# Fitting a minibinder to an RsmD methyltransferase

A tryptophan stands out at this site on the RsmD family RNA methyltransferase from Propionibacteriaceae: a large aromatic side chain amid loops rich in small and charged residues. The starting design, an 87-residue minibinder, met this surface mainly with its first two helices.

Target sequence: MRIIAGLARGQTLRVPPGDRTRPTTDRVREAIFSFLTSWTGNLDAPQDAQLAGLRVLDLFAGSGAIAIEALSRGARQVVLVESDRGAAEVIRANLAATSTAGRAQLVTSTVNAYLSGPATSFDVVWADPPYVMGTQEVNRIIAEVAAKWLADDGIIIVERSCRDESITWPRGFADTWQRRYGETVCCFGRPARNQEEQ

Starting binder sequence: QYPTLNDIAYYLKPYVGREVRKEVHTSYNKFLKEKIKEAGKEAVKTAAKKKKLISLAFVEFMEEFAKKSKNRKALEKMLEDFKKLLQ

This is the structural model for those sequences.
């Protein structure tokens, strides 16, 4: 697993034992960050500034690949949530090796525990829940994120198996879509835009 | 001393929404590319010189961009406040 662009481009990340999904995961990461770069309007910025200004929440962080890619491309801050202590150690090592720790906060807890605490808003919330997590629980997490953890003009990105039941977006999400990458489906959702001031 | 591109992107957030920020970023990045090309290699040789060019280019860009924006009031307020950060 390798960082694709930005300050840490080309650096190889350690992966937790038994958690290697190389071609599909790299393809998904590449596609999503291409979308985010365009979404910011910073396509013509240097690679290390294309996500400038964004706060990103990575709810099932794993190796930290999503978070570190975002930081490498200029994200202002990333919070990583990971409940497995072994995976958390891997994340710390990867943050150190890529020199991205200064803008990262690793939270070693379950997603439920994290979301029960004091909320702050993020521009991008990414969820790659374990495949054993049922769709009802995923829907509940999306609803909690939408209510308390997402900026009014933010985006939620959820990775699913193509075999999973469709997720349900909260009422008021005006812009939702999916893209399929092999066995993985990426689900995107944005809240109804609060009108910009006149 | 001078803000980075990341600082500028973050600085815009309280003033205008995402669609306006996207418009600003899209146009400013093109403007900045031309300013760097005009200024030459010596003007961006150090991080300090580059940050200065970026910030001053942003002021120059925004003085014209704001006049043509449907969010003119908010962008002019932002620019006024941004100039105070530079002095």
């Amino acid at each position: 697993m390798r960082i694709i662009a930005g300050l840490a481009r080309g650096q190889t990340l350690r992966v937790p034992p038994g958690d290697r999904t190389r071609p599909t995961t790299d393809r998904v990461r590449e596609a999503i960050f291409s979308f985010l770069t365009s979404w910011t309007g910073n396509l013509d910025a240097p690679q290390d500034a294309q996500l400038a200004g964004l706060r990103v929440l990575d709810l099932f962080a794993g190796s930290g690949a999503i978070a570190i890619e975002a930081l490498s491309r200029g994200a202002r801050q990333v919070v990583l949530v990971e409940s497995d202590r072994g995976a958390a150690e891997v994340i710390r090592a990867n943050l150190a090796a890529t020199s991205t720790a200064g803008r990262a906060q690793l939270v070693t807890s379950t997603v439920n525990a994290y979301l029960s605490g004091p909320a702050t808003s993020f521009d991008v919330v990414w969820a790659d829940p374990p495949y054993v997590m049922g769709t009802q629980e995923v829907n509940r997490i999306i609803a909690e994120v939408a209510a308390k953890w997402l900026a009014d003009d933010g985006i939620i990105i959820v990775e699913r198996s193509c075999r999973d039941e469709s997720i349900t977006w909260p009422r008021g999400f005006a812009d939702t879509w999916q893209r399929r990458y092999g066995e993985t489906v990426c689900c995107f959702g944005r809240p109804a835009r609060n009108q910009e001031e006149q | 001393q001078y803000p980075t591109l990341n600082d500028i992107a973050y600085y815009l957030k309280p003033y205008v929404g995402r669609e306006v920020r996207k418009e600003v970023h899209t146009s400013y990045n093109k403007f900045l590319k031309e300013k760097i090309k005009e200024a030459g290699k010596e003007a961006v040789k150090t991080a300090a010189k580059k940050k200065k060019l970026i910030s001053l280019a942003f002021v120059e860009f925004m003085e014209e961009f704001a006049k043509k924006s449907k969010n003119r009031k908010a962008l002019e307020k932002m620019l006024e406040d941004f100039k105070k950060l530079l002095q």

Every structure and every shift in binding described here was predicted by computation, and none was checked by measurement. Each variant was made from the best design so far, called the parent, and compared with it.

## Helix 2 and the target's Trp39 and Asn42

The swap p.Asn29His, in binder helix 2, was computed to be unfavorable. Asparagine had hydrogen-bonded to target Asn42 and rested against Asp44 and Ala45. Histidine kept all of this and added packing against Asn42, so the contacts did not explain the decline.

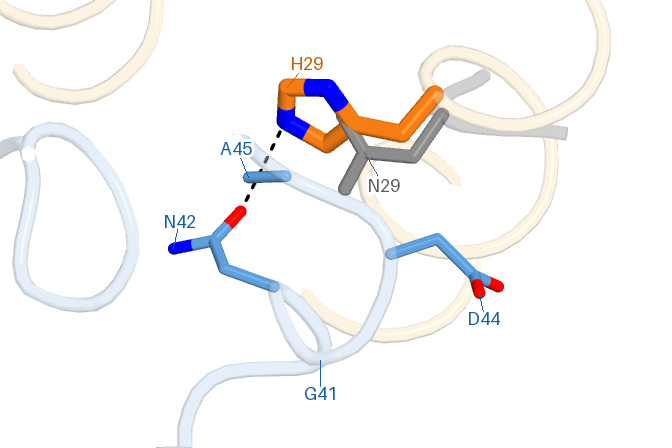
The p.Asn29His swap near target Asn42, Asp44 and Ala45, with the old side chain in gray, the new one in orange and target residues in blue. The close-ups each come from a single predicted structure, whose polar contacts are dashed; a bond that most other predictions lack is treated as absent in the text.

Near the start of the same helix, p.Arg18Leu scored below the parent. Both side chains lay against target Trp39 and Asp153, and the binder backbone kept its hydrogen bond to Asp153. Removing a positive charge near that aspartate may have cost more than leucine returned in this setting.

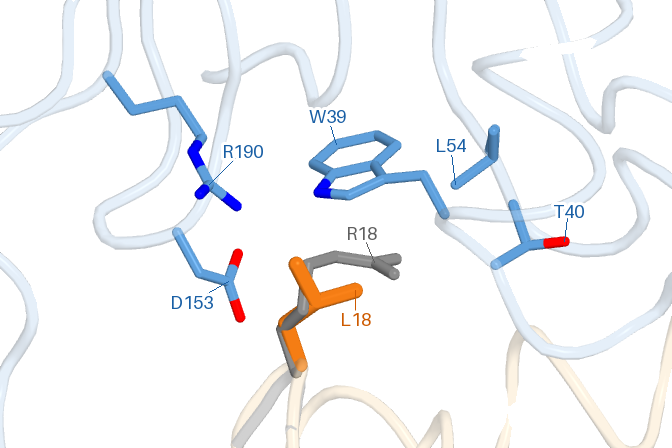
The p.Arg18Leu swap beside target Trp39, Thr40 and Asp153.

Combining p.Arg18Leu and p.Asn29His with the loop swap p.Asn71His was computed to be strongly unfavorable. Binder Asn71 had hydrogen-bonded to the backbone of target Glu197. The variant could not be placed reliably on the target, leaving each swap's share unknown.

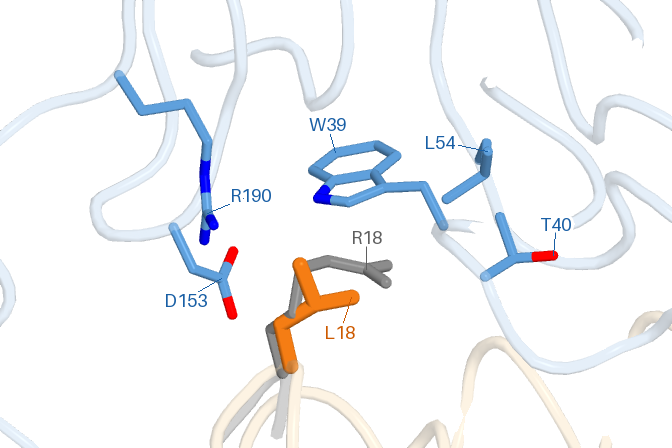
The p.Arg18Leu swap in this combination, with target Trp39, Thr40 and Asp153.

The helix 2 swap p.Glu19Ser scored below the parent. Neither residue held a steady contact with the target, so there was no lost interaction to point to. Serine's weaker preference for helices may have mattered.

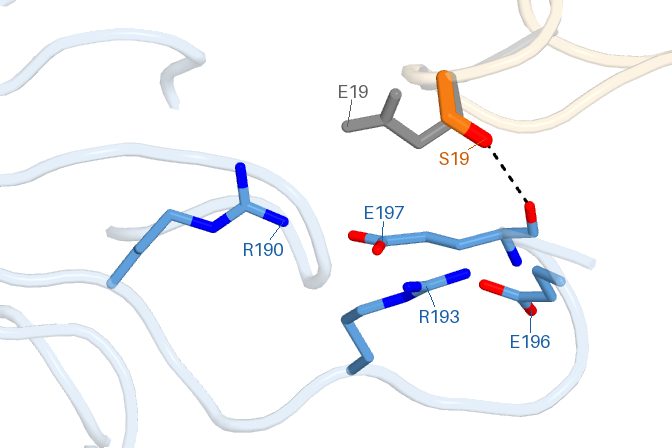
The p.Glu19Ser swap with target Arg190, Arg193, Glu196 and Glu197.

A variant carrying p.Gly17Gln, p.Val20Ala and p.Lys30His fell far below the parent. Binder Gly17, in the loop before helix 2, had only grazed target Asp153. Within that helix, Val20 had no lasting contact and Lys30 just brushed target Asp44. These faint contacts offered little explanation, and no dependable arrangement of the new complex emerged.

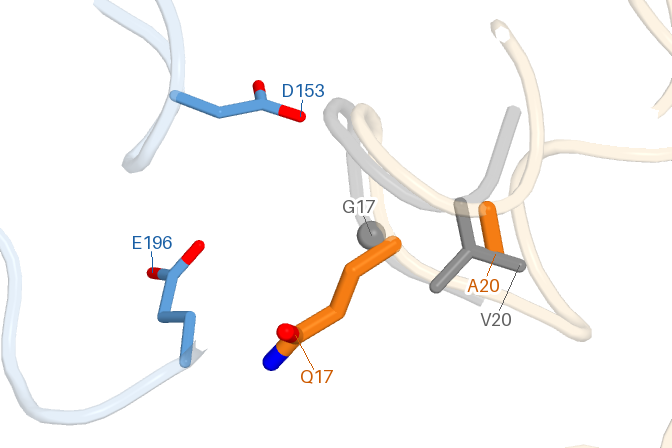
The p.Gly17Gln and p.Val20Ala swaps with target Asp153 and Glu196.

Together, p.Gly17Ala, p.Arg18Leu and p.Asn29Ser were computed to be highly unfavorable. They altered the residues facing both target Asp153 and target Asn42, and the binder's position became uncertain. Alanine may have restricted the loop, or serine may have been too short to reach Asn42, but neither effect was isolated.

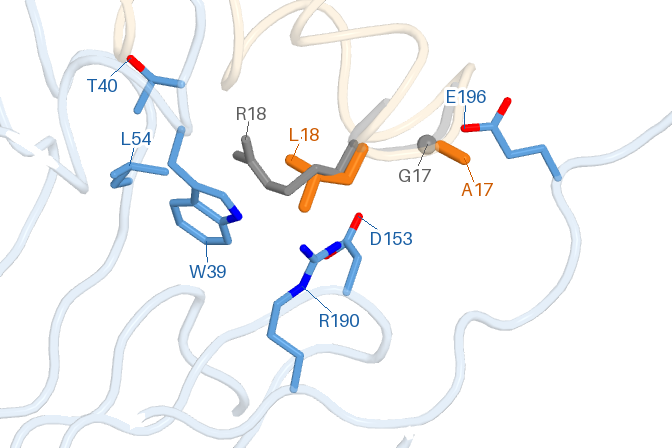
The p.Arg18Leu and p.Gly17Ala swaps, overlaid on the parent's pose near target Trp39 and Asp153.

On its own, p.Asn29Val scored far below the parent, which was still the starting design. The prediction gave no trustworthy placement. Valine's side chain cannot make the hydrogen bond to target Asn42 that asparagine and histidine both made, and its branched shape suits helices less well than many hydrophobic residues do. The missing polar group was a plausible cause.

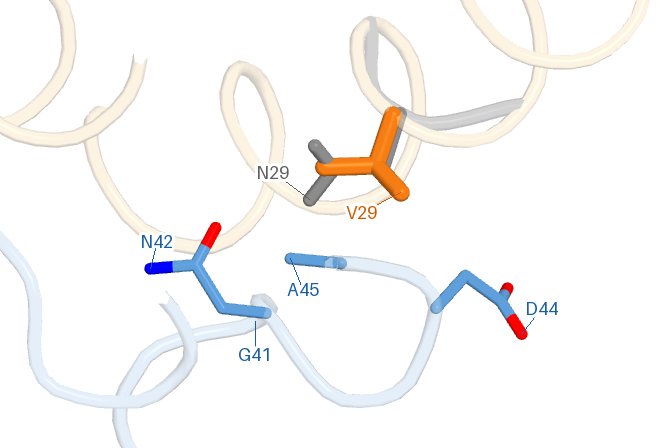
The p.Asn29Val swap, superimposed on the parent's pose beside target Asn42, Asp44 and Ala45.

The combination of p.Pro14Gly, p.His25Asn and p.Asn29His scored above the parent. Binder Asn25 kept histidine's packing against target Gly41 and Asn42 and added a hydrogen bond to the backbone of Thr40. Binder His29 preserved the contacts of the asparagine it replaced, while position 14, in helix 1, had no steady target contact before or after. Elsewhere, binder Lys30 settled against target Asp44, and binder Tyr10 lost its contact with target Gly53.

A small amide suits exposed backbone, so the new hydrogen bond may have helped, though the gain could be assigned only to the group. All three swaps entered the new parent, including one that had been unfavorable alone.

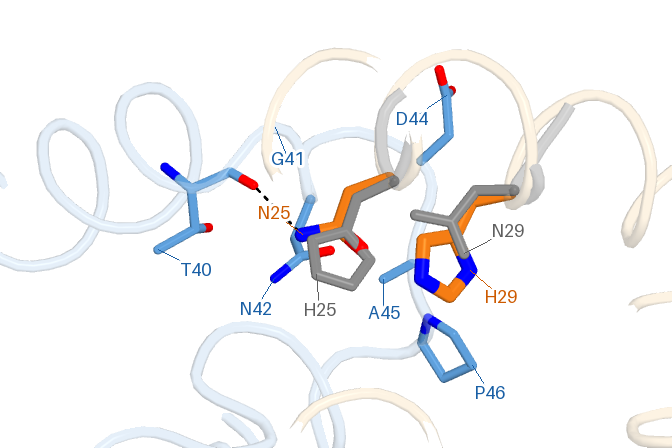
The p.Asn29His and p.His25Asn swaps along target Thr40, Gly41, Asn42 and Asp44.

## Helix 1 and the target's Gly53 and Arg76

In helix 1, p.Asn6Asp was computed to be favorable and was carried forward. Asparagine had packed against target Ala52 and Arg76, with hydrogen bonds to Arg76 and the backbones of Gly53 and Gly74. Aspartate gave up Ala52 and Gly74, kept the Gly53 bond and Arg76 packing, and formed a salt bridge with Arg76. Pairing opposite charges with almost no change in size apparently outweighed the lost contacts.

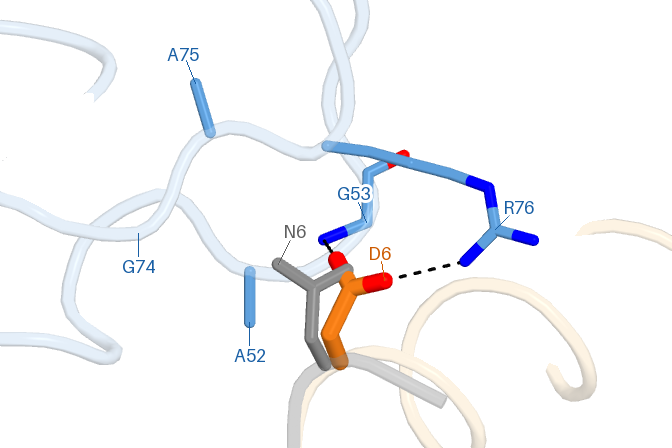
The p.Asn6Asp swap among target Ala52, Gly53, Gly74 and Arg76.

Two turns along the helix, p.Lys13Phe scored far below the new parent. Lysine had hydrogen-bonded to the backbone of target Gly53 and formed a salt bridge with Asp123. A phenyl ring can do neither, which may explain why the variant could not be positioned with confidence.

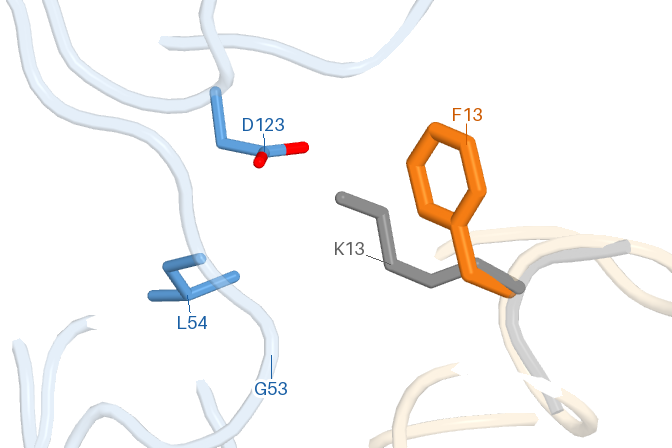
The p.Lys13Phe swap, laid over the parent's pose near target Gly53, Leu54 and Asp123.

## Across both helices, from target Thr40 to Asp153

Introducing p.Ala9Tyr, p.Lys22Glu and p.Lys30Phe was computed to be very unfavorable. In the parent, these binder positions had rested on target Ala52, Thr40 and Asp44, respectively. Tyrosine might have crowded a space suited to alanine, and losing both lysines made helix 2 less positive near acidic target residues. Without a reliable model of the complex, these remained guesses.

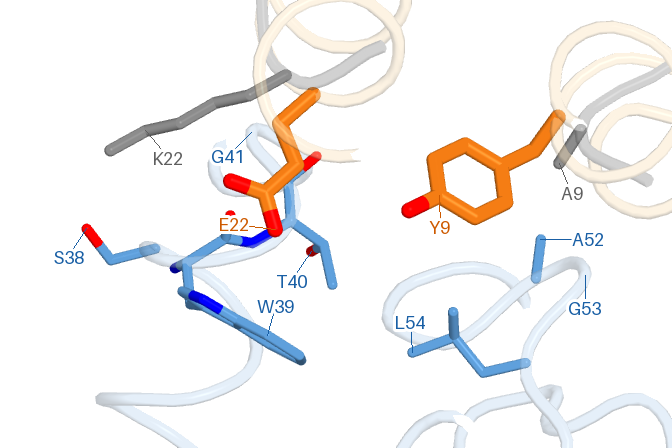
The p.Lys22Glu and p.Ala9Tyr swaps, overlaid on the parent's pose with target Trp39, Thr40 and Ala52.

The variant with p.Lys13Arg, p.Lys22Arg and p.Thr26Leu scored far below the parent. Binder Arg13 retained lysine's bonds to target Gly53 and Asp123, and binder Arg22 stayed on target Thr40 while adding a hydrogen bond to the Ser38 backbone. Binder Leu26 kept the backbone-to-backbone bond with target Gly41 and also packed against it. Binder Asn25 even gained a hydrogen bond to target Asn42. The contacts did not account for the drop, a reminder that a busier interface need not be a better one.

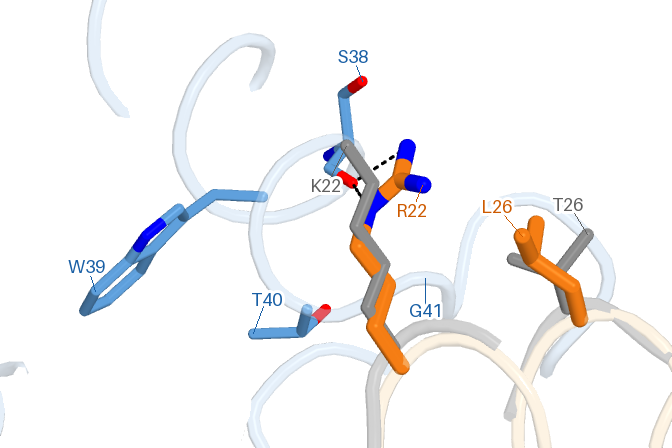
The p.Lys22Arg and p.Thr26Leu swaps beside target Ser38, Trp39, Thr40 and Gly41.

By itself, p.Lys22Met was computed to be strongly unfavorable. Lysine had lain against target Thr40, whereas methionine only skimmed the stretch from Ser38 to Gly41. Binder Leu5 also lost its packing against target Pro46, suggesting that the change in fit extended to helix 1.

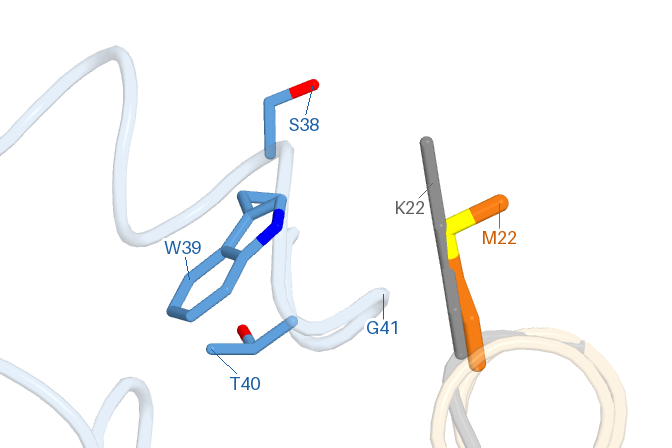
The p.Lys22Met swap facing target Ser38 through Gly41.

With p.Asp6Ser, p.Glu19Lys and p.Phe65Tyr, the binder scored far below the parent. Binder Ser6 touched target Ala52 and bonded to the Gly53 and Gly74 backbones, but lacked the Arg76 salt bridge. Binder Glu19 had by now formed a salt bridge with target Arg193, which lysine traded for packing against Glu196. Position 65, in binder helix 4, made no steady target contact either way.

Hydrogen bonds from binder Lys13 to target Gly53 and from the binder's Arg18 backbone to target Asp153 also disappeared. Losing the acidic partners of the target's arginines was a likely contributor, although the swaps were not separated.

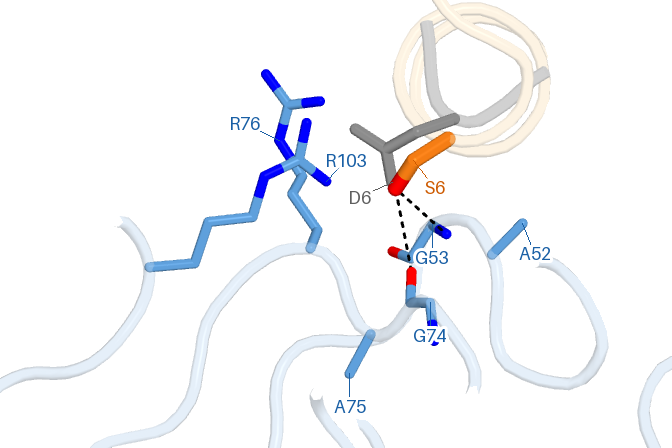
The p.Asp6Ser swap near target Ala52, Gly53, Gly74 and Arg76.

Applied to the current parent, p.Arg18Leu was computed to be favorable and was kept. Leucine preserved the packing against target Trp39 and Asp153 and the backbone hydrogen bond to Asp153, and this time it also reached Thr40. The same swap had been unfavorable in the starting design, where that contact did not form. The intervening swaps may have seated helix 2 so that a compact hydrophobic side chain fitted better beside the tryptophan.

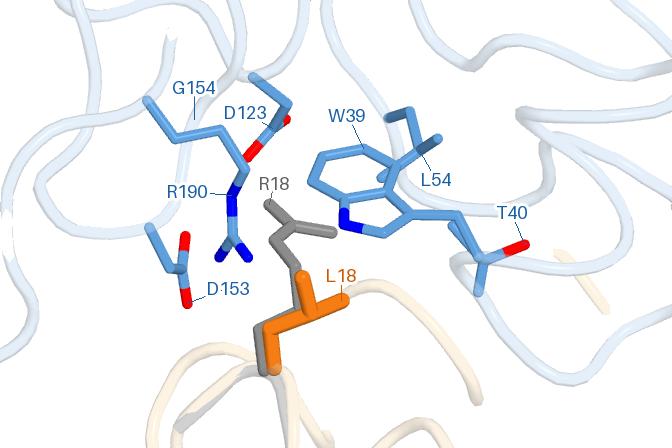
The p.Arg18Leu swap with target Trp39, Thr40, Leu54 and Asp153.

## The whole interface

The best design carried p.Asn6Asp, p.Pro14Gly, p.Arg18Leu, p.His25Asn and p.Asn29His. It scored far above the starting design, and its interface was predicted with confidence.

Final binder sequence: QYPTLDDIAYYLKGYVGLEVRKEVNTSYHKFLKEKIKEAGKEAVKTAAKKKKLISLAFVEFMEEFAKKSKNRKALEKMLEDFKKLLQ

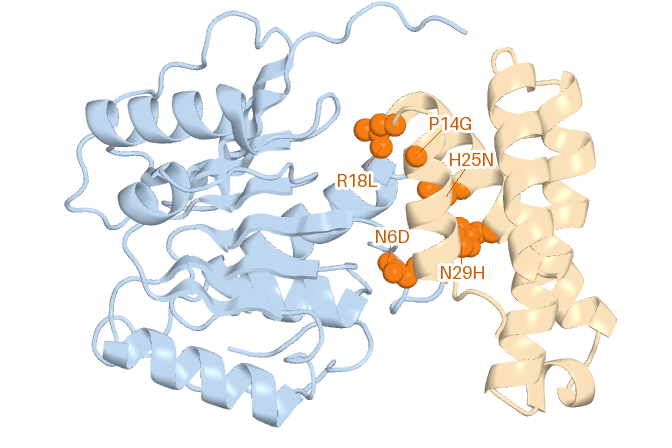
The whole final complex, with the target in pale blue, the binder in pale orange and side chains that differ from the start as orange spheres.

On binder helix 1, the predictions favored complementary charges. Asp6 paired with target Arg76 and, in the final complex, Arg103. Binder Asp7 also paired with Arg76, and binder Lys13 linked target Asp123 and the Gly53 backbone. The binder's Leu5, Ala9 and Tyr10 supplied the surrounding packing.

On helix 2, they favored lysine at 22 against target Trp39 and Thr40, and glutamate at 19 facing target Arg193. Hydrogen-bonding side chains at 25 and 29 suited the target's Thr40 to Asn42 stretch, with Asn25 and His29 accepted together with Gly14. Leucine at 18 was preferred only in the improved background. Binder Arg21 and Lys33, never varied, formed salt bridges with target Asp153 and Asp44.

The predictions argued against nonpolar replacements such as phenylalanine at binder position 13, methionine at 22 and valine at 29, and against variants that removed the acids at 6 or 19. They favored a largely polar, charge-matched binder, with a hydrophobic side chain beside target Trp39 where the rest of the interface accommodated it.